Designing a nanobody against nascent polypeptide-associated complex protein

The binder covers a surface of nascent polypeptide-associated complex protein made of a helix, several strands and their neighbouring loops. Methionines and other hydrophobic residues lie there among small polar and charged side chains.

Target sequence: MRGGFRKGVGIGPKKLDQMMKQVGINVEELEGVEEVVIKMADAELVFKDASVTIMKTPGSKMYQITGTPVERPKTKSAAETEVVGEGVAEPEPELRILPEDVEIVKEKVGCSEEEARAALTEAKGDLVEAISQLCGLDL

Starting nanobody sequence: QLQLVESGGGLVQAGGSMRLSCAASGSISNKLLGWHRQAPGKQRELVAAIFQEHGGYDDSVKGRFTISRDNTKNTVYLQMNSLKVEDTAVYYCARIEFLKGGYYFYWGQGTQVTVSS

The two are predicted to dock like this:
Amino acid sequence: MRGGFRKGVGIGPKKLDQMMKQVGINVEELEGVEEVVIKMADAELVFKDASVTIMKTPGSKMYQITGTPVERPKTKSAAETEVVGEGVAEPEPELRILPEDVEIVKEKVGCSEEEARAALTEAKGDLVEAISQLCGLDL
Amino acid sequence: QLQLVESGGGLVQAGGSMRLSCAASGSISNKLLGWHRQAPGKQRELVAAIFQEHGGYDDSVKGRFTISRDNTKNTVYLQMNSLKVEDTAVYYCARIEFLKGGYYFYWGQGTQVTVSS
């Protein structure tokens, strides 16, 4: 059951602060937070308008994040993000053919590694297109 | 929601001892917990708090009251010694959270402690 209690109601912030110091806790609100991003291996959690409380204990800090996150896919490398500036264009990164995709094409089509890699390169890394080109299917 | 149920209250003579218990419906590890009391016609006041192994006390009970916990039983205790008539109150177990805009207290139902002279 949630109950809200603001400072100054019957208990007094001074007594609470004294008690917290006795238990070794200093609590601060982090002001001005626009967003919190938790980056995981395969996804990101984005908190908009999150409230962040810092609890300082002996030997550590704990951050409490209150809010509703939105999960999004992990952003690929920054090299794939174009930088839009006057007269500056960076070359796009070279396409990388994943060994896992090469193995998938080999198994599905029954071709050599070189044929799988060539098809993936021509399909710009698109696994379905590479298989379709090798099988003669028009997907 | 973590729910808290207090027990152990009752009638005791001044100078006596009593132990209150607070059973939680879930883990109390890494939670900030405390005991409040409310005497008739007075506002609720925090008398003790615990975080990990560290307890803190209001001056009115320091040296007489001891807060402790057992994480395996999800239980917080308040050992009250050398009780005075002024300790007569409803005692509430609480979880304390710090959120934007202030402090939140999640209360139990309370247990009556009556100290007679």

All structures and binding effects here are computer predictions, not measurements. Residues are numbered sequentially along each chain, not by an antibody scheme. Each design edits the template, meaning the best nanobody so far, and is compared with it.

1. Problem: Does Leu32→Ile/Leu99→Val/Tyr104→Ile reduce the binder's hold on the target? Solution: No, the predicted hold is about the same, and the template stays. In CDR1, Ile32 meets target Met20 and Ile25 just as leucine does. In CDR3, Val99 gives up only glancing contacts, and Ile104 loses target Arg2. The binder shifts and finds other contacts, which may compensate.

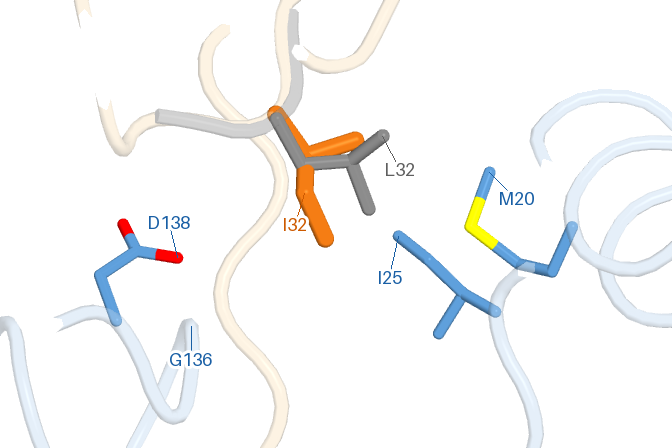
Leu32→Ile is shown with the old side chain gray, the new one orange, and target residues, including Met20 and Ile25, blue. Throughout, dashed lines are the polar contacts of just the one model drawn; a bond that most other predictions lack is treated as absent in the text.

2. Problem: Assess whether Gly56→Pro/Glu97→Gln is likely to gain or lose affinity. Solution: It is predicted to gain, and becomes the template. Gly56 in CDR2 only grazes the target helix, whereas proline's ring rests against its Met19, Met20 and Val23. Position 97 skims target Gln64 either way. Added hydrophobic packing is the likelier cause, although the pose also shifts and neither edit is tested alone.

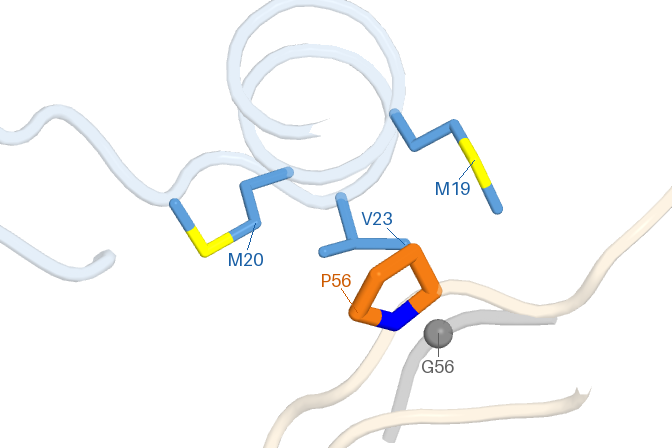
Gly56→Pro is shown beside target Met19, Met20 and Val23.

3. Problem: Weaker or stronger: the binder with Phe105→Gln/Tyr106→Asn? Solution: Weaker in the prediction, so the template stays. Phe105 lies against target Ile11 and shares a backbone hydrogen bond with target Arg6, while Tyr106 meets target Phe5. The polar replacements lose these interactions and the binder moves, suggesting that this end of CDR3 benefits from aromatic bulk.

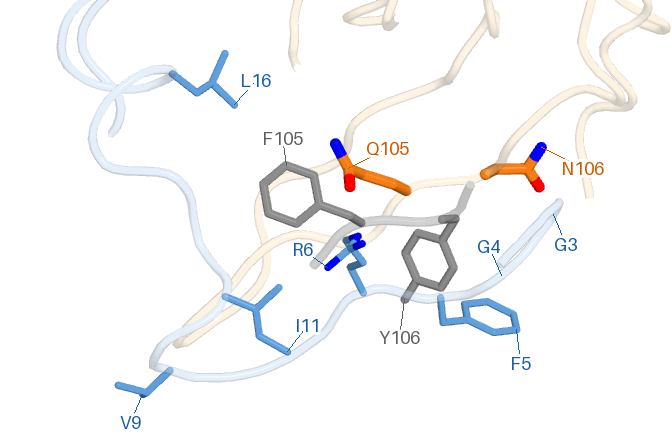
Phe105→Gln/Tyr106→Asn is shown with target Phe5, Arg6 and Ile11.

4. Problem: Does His54→Leu/Phe98→Leu/Tyr104→Asn lose or gain affinity relative to the template? Solution: Neither is predicted, and the edits are dropped. Leu54 keeps histidine's contacts with target Ile25 and Thr57, though not Pro58. Leu98 retains target Val27 and Thr53, trading Glu28 and Glu29 for Met55 and a backbone bond to Gln64. Asn104 loses target Lys7. Leucine seems an adequate substitute at both packing sites.

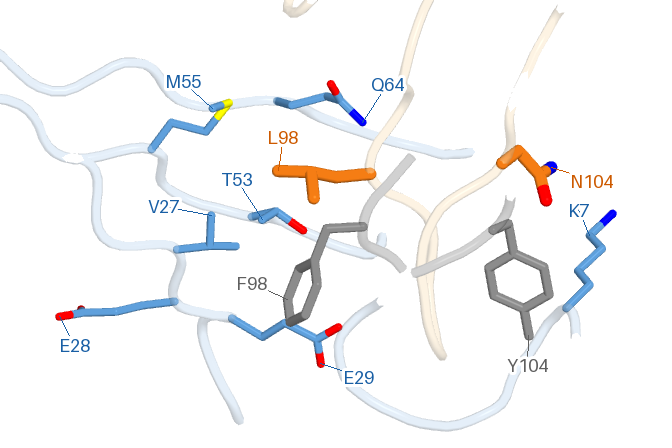
Phe98→Leu/Tyr104→Asn is shown with target Lys7, Val27, Thr53 and Met55.

5. Problem: Does Leu32→Met/Phe51→Arg loosen the binder's hold? Solution: Yes, the predicted hold is greatly reduced, and the template stays. Leu32 and Phe51 together cover target Met20, Met55, Thr57 and Met62. The edited binder cannot be placed reliably, so its contacts are unknown. Burying a charged arginine among methionines is a plausible cost, but Met32 may contribute.

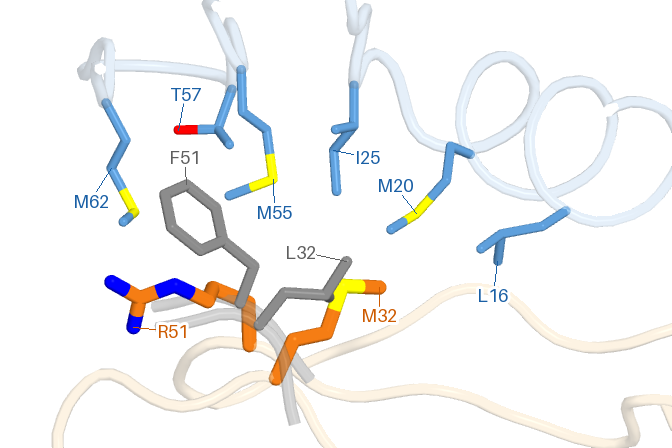
Leu32→Met/Phe51→Arg is shown with target Met20, Met55, Thr57 and Met62.

6. Problem: Assess the likely effect of Arg95→Lys/Leu99→Phe/Tyr103→Ala on affinity. Solution: A loss is expected, so the edits are dropped. Tyr103 lies along target Pro13, Leu16 and Met20 and hydrogen-bonds to Asp17. Alanine has neither the ring nor the hydroxyl for this, which probably matters most. However, Phe99 also loses target Thr66, while position 95 makes no lasting contact in either form.

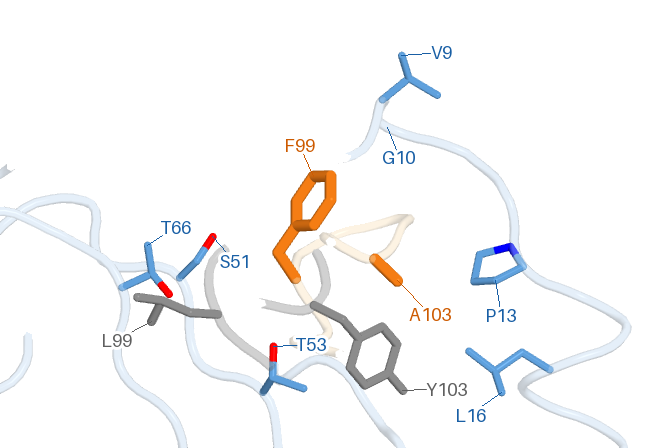
Leu99→Phe/Tyr103→Ala is shown with target Pro13, Leu16, Thr53 and Thr66.

7. Problem: Weaker or stronger: the binder with Gln97→Tyr/Phe105→Leu? Solution: Weaker, as computed, and the template stays. Gln97 only brushes target Gln64, whereas Phe105 engages target Arg6 and Ile11. No dependable structure emerges for this design, so contacts cannot tell us whether adding one ring or removing the other is responsible.

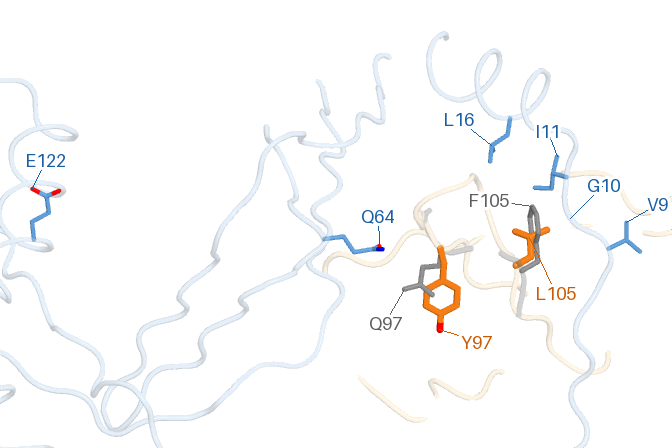
Gln97→Tyr/Phe105→Leu is shown with target Ile11, Leu16 and Gln64.

8. Problem: Could you say whether Pro56→Leu/Gln97→His/Lys100→His loses or gains affinity? Solution: Predicted affinity holds about level, and the template stays. Leu56 covers the same three target helix residues as proline, suggesting that either compact hydrophobic group serves. His97 remains peripheral. His100 keeps the hydrogen bond to target Glu29, which comes from the binder's backbone and so need not depend on lysine.

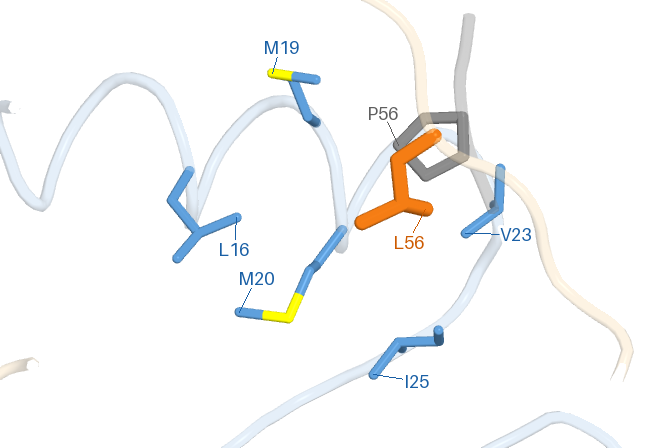
Pro56→Leu is shown against target Met19, Met20 and Val23.

9. Problem: Does Lys100→Arg/Gly102→Glu reduce how well the binder holds on? Solution: No, the modelled hold becomes firmer, and this is the new template. Arg100 preserves the backbone bond to target Glu29 and adds packing against Ser51. Glu102 reaches target Lys7, where glycine has no stable partner; their charges are complementary, though no salt bridge appears. Either addition could explain the gain.

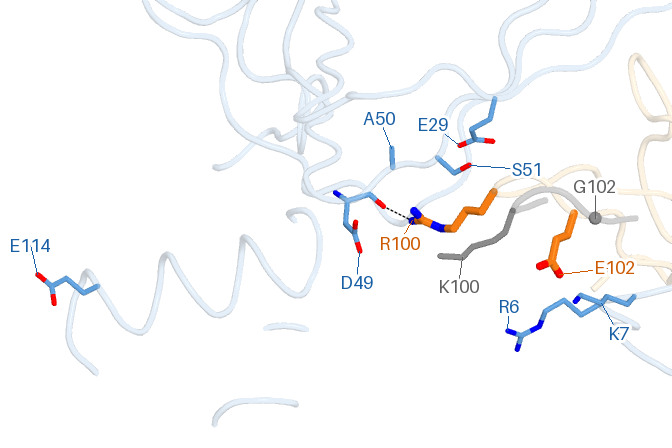
Lys100→Arg/Gly102→Glu is shown with target Lys7, Glu29, Asp49 and Ser51.

10. Problem: Assess whether Gln52→Leu/His54→Leu/Leu99→Ile is likely to gain or lose affinity. Solution: A gain is predicted, and all three edits join the template. Leu52 gives up hydrogen bonds to target Thr57 and Ser60. Leu54 exchanges target Pro58 for Val23 while keeping Ile25 and Thr57, and Ile99 stays on target Thr66. Better hydrophobic coverage, plus a new backbone bond from Arg100 to target Ser51, may outweigh the lost bonds.

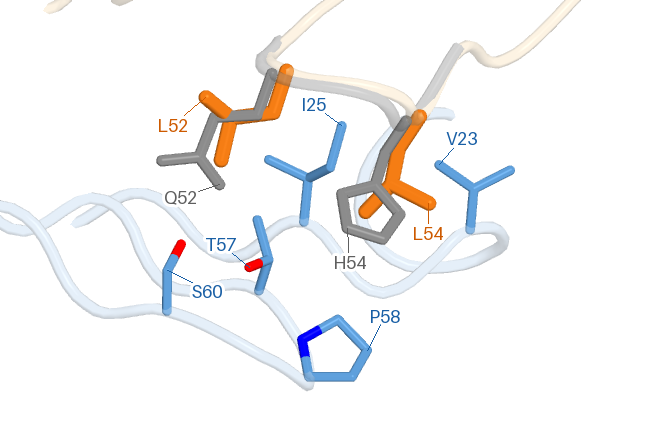
Gln52→Leu/His54→Leu is shown with target Val23, Ile25, Thr57 and Ser60.

11. Problem: Weaker or stronger: the binder with Phe98→Asn/Phe105→Val? Solution: It is predicted to be weaker, and the template stays. Phe98 spans target Val27, Glu28, Glu29 and Thr53. Asn98 hydrogen-bonds to the target backbone but loses most of that packing, and Val105 loses phenylalanine's contact with target Leu16. The new polar bonds in this shifted pose apparently fail to replace the hydrophobic contact.

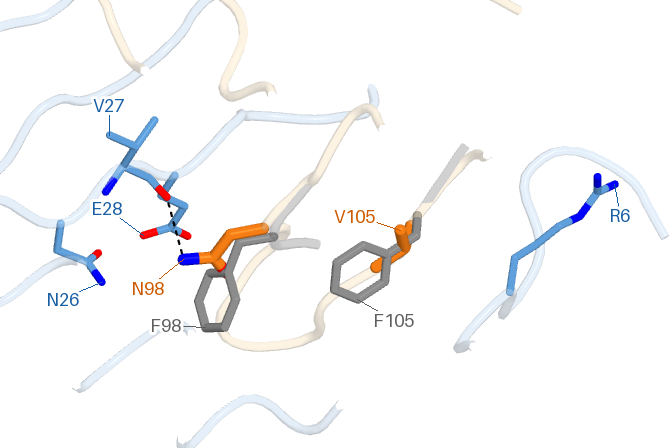
Phe98→Asn/Phe105→Val is shown with target Arg6, Val27 and Glu28.

12. Problem: Does Leu32→Phe/Asp58→Pro lose or gain affinity against the template? Solution: It loses a great deal of predicted affinity and is set aside. Phe32 still touches target Met20 and Met55. Pro58 loses aspartate's salt bridge to target Lys15 and meets target Met19, which the binder's framework Leu46 no longer contacts. The missing charge pair, proline's backbone constraint or crowding by Phe32 could each contribute.

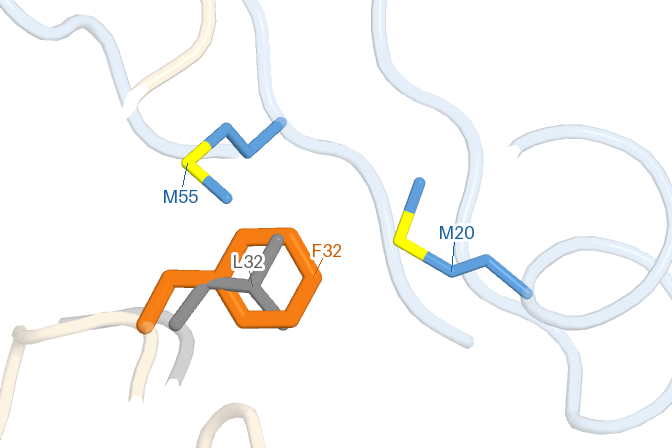
Leu32→Phe is shown beside target Met20 and Met55.

13. Problem: Does Ile99→Leu/Arg100→Leu reduce the binder's hold? Solution: Yes, the computed hold is reduced, so the template stays. Position 99 keeps target Thr66, and both leucines reach target Val128. Leu100, however, loses arginine's salt bridge to target Asp49 and its backbone bonds to target Glu29 and Ser51. Since earlier templates carry Leu99, losing this polar network is the likelier cause.

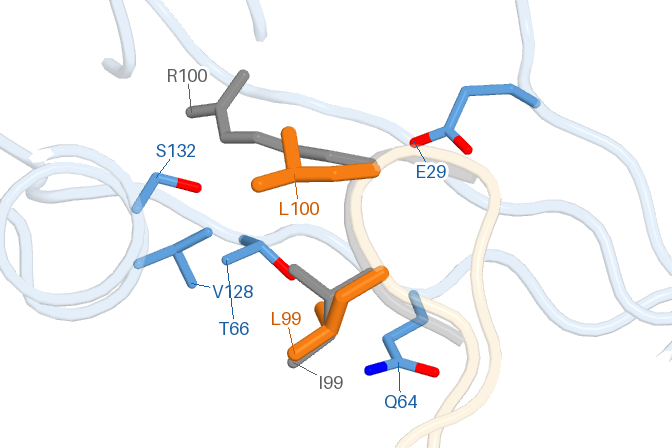
Ile99→Leu/Arg100→Leu is shown with target Glu29, Thr66 and Val128.

14. Problem: Assess which way Pro56→Tyr/Arg100→His is likely to move affinity. Solution: A large loss is predicted, and the edits are dropped. Tyr56 keeps target Met19 and Val23 but exchanges Met20 for Gln22, perhaps being too bulky to sit as proline does. His100 bonds to target Glu29 and Ser51 but loses Asp49. Histidine is tolerated in design 8, but there it replaces lysine, so both edits remain suspects.

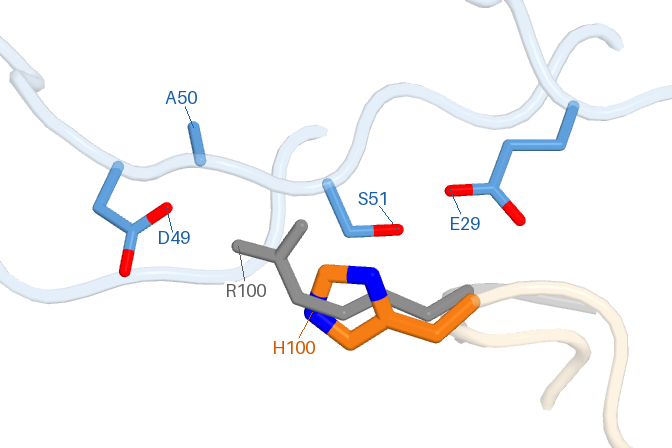
Arg100→His is shown with target Glu29, Asp49 and Ser51.

15. Problem: Weaker or stronger: the binder with Gly55→Ala/Tyr104→Thr/Phe105→Tyr? Solution: Stronger in the prediction, making this the template. Ala55 adds a faint touch on target Val23. Thr104 loses target Phe5, and Tyr105 only skims target Ile11 and Leu16, where phenylalanine rests against Leu16. The binder's Glu102 and Tyr106 also lose their partners. The contacts do not explain this gain.

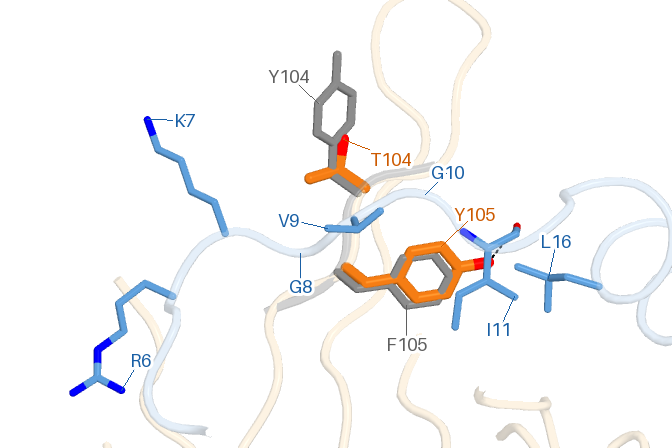
Tyr104→Thr/Phe105→Tyr is shown with target Lys7, Ile11 and Leu16.

16. Problem: Could you say whether Leu52→Ile/Arg100→Gln/Tyr103→Trp loses or gains affinity? Solution: It loses predicted affinity, and the template stays. Position 52 remains marginal. Trp103 keeps tyrosine's contacts and adds target Val27, while Gln100 keeps its backbone bonds but loses target Asp49 and the packing on Ser51. Removing arginine may be the cost, although the pose also shifts and the binder's Ile96 leaves target Leu16.

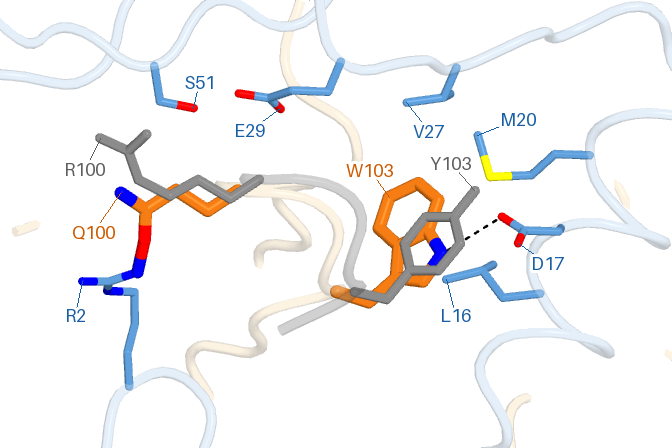
Arg100→Gln/Tyr103→Trp is shown with target Asp17, Val27, Glu29 and Ser51.

17. Problem: Does Phe51→Arg/Ile99→His loosen the binder's hold? Solution: Yes, the predicted hold falls sharply, and the edits are dropped. Phe51 sits among target Ile25, Met55, Thr57 and Met62, and Ile99 meets target Thr66. The new complex is too uncertain to read. Arg51 is shared with design 5, strengthening the inference that this patch accepts charge poorly.

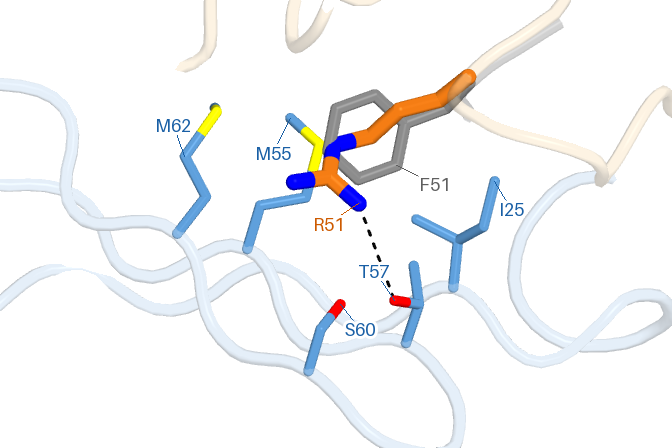
Phe51→Arg is shown with target Ile25, Met55, Thr57 and Met62.

The best overall is design 15, which accumulates the edits of designs 2, 9, 10 and 15. It is predicted to bind far better than the starting nanobody, with moderate confidence in its modelled interface.

Final sequence: QLQLVESGGGLVQAGGSMRLSCAASGSISNKLLGWHRQAPGKQRELVAAIFLELAPYDDSVKGRFTISRDNTKNTVYLQMNSLKVEDTAVYYCARIQFIRGEYTYYWGQGTQVTVSS

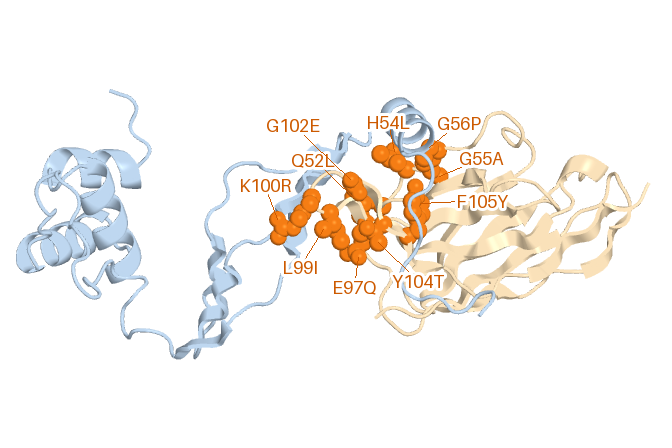
The final complex is shown with the target pale blue, the binder pale orange, and side chains that differ from the start as orange spheres.

The predictions favor hydrophobic coverage of the target's helix and strands, though every lesson here is inferred from combined edits. Binder Leu32 and Phe51 cover the patch around target Met20, Met55 and Met62, and Leu54 extends this to target Val23 and Ile25. Proline or leucine at binder position 56 suits the helix, and phenylalanine or leucine at 98 suits target Val27 and Thr53.

Around that core, they favor polar anchors: binder Asp58 with target Lys15, binder Arg100 with target Glu29, Asp49 and Ser51, and binder Tyr103 along the helix with a bond to target Asp17. An aromatic residue seems preferable at binder position 105, while 104 tolerates variety. The predictions argue against arginine at 51, large rings at 32 or 56, proline at 58, asparagine at 98, alanine at 103, and giving up Arg100.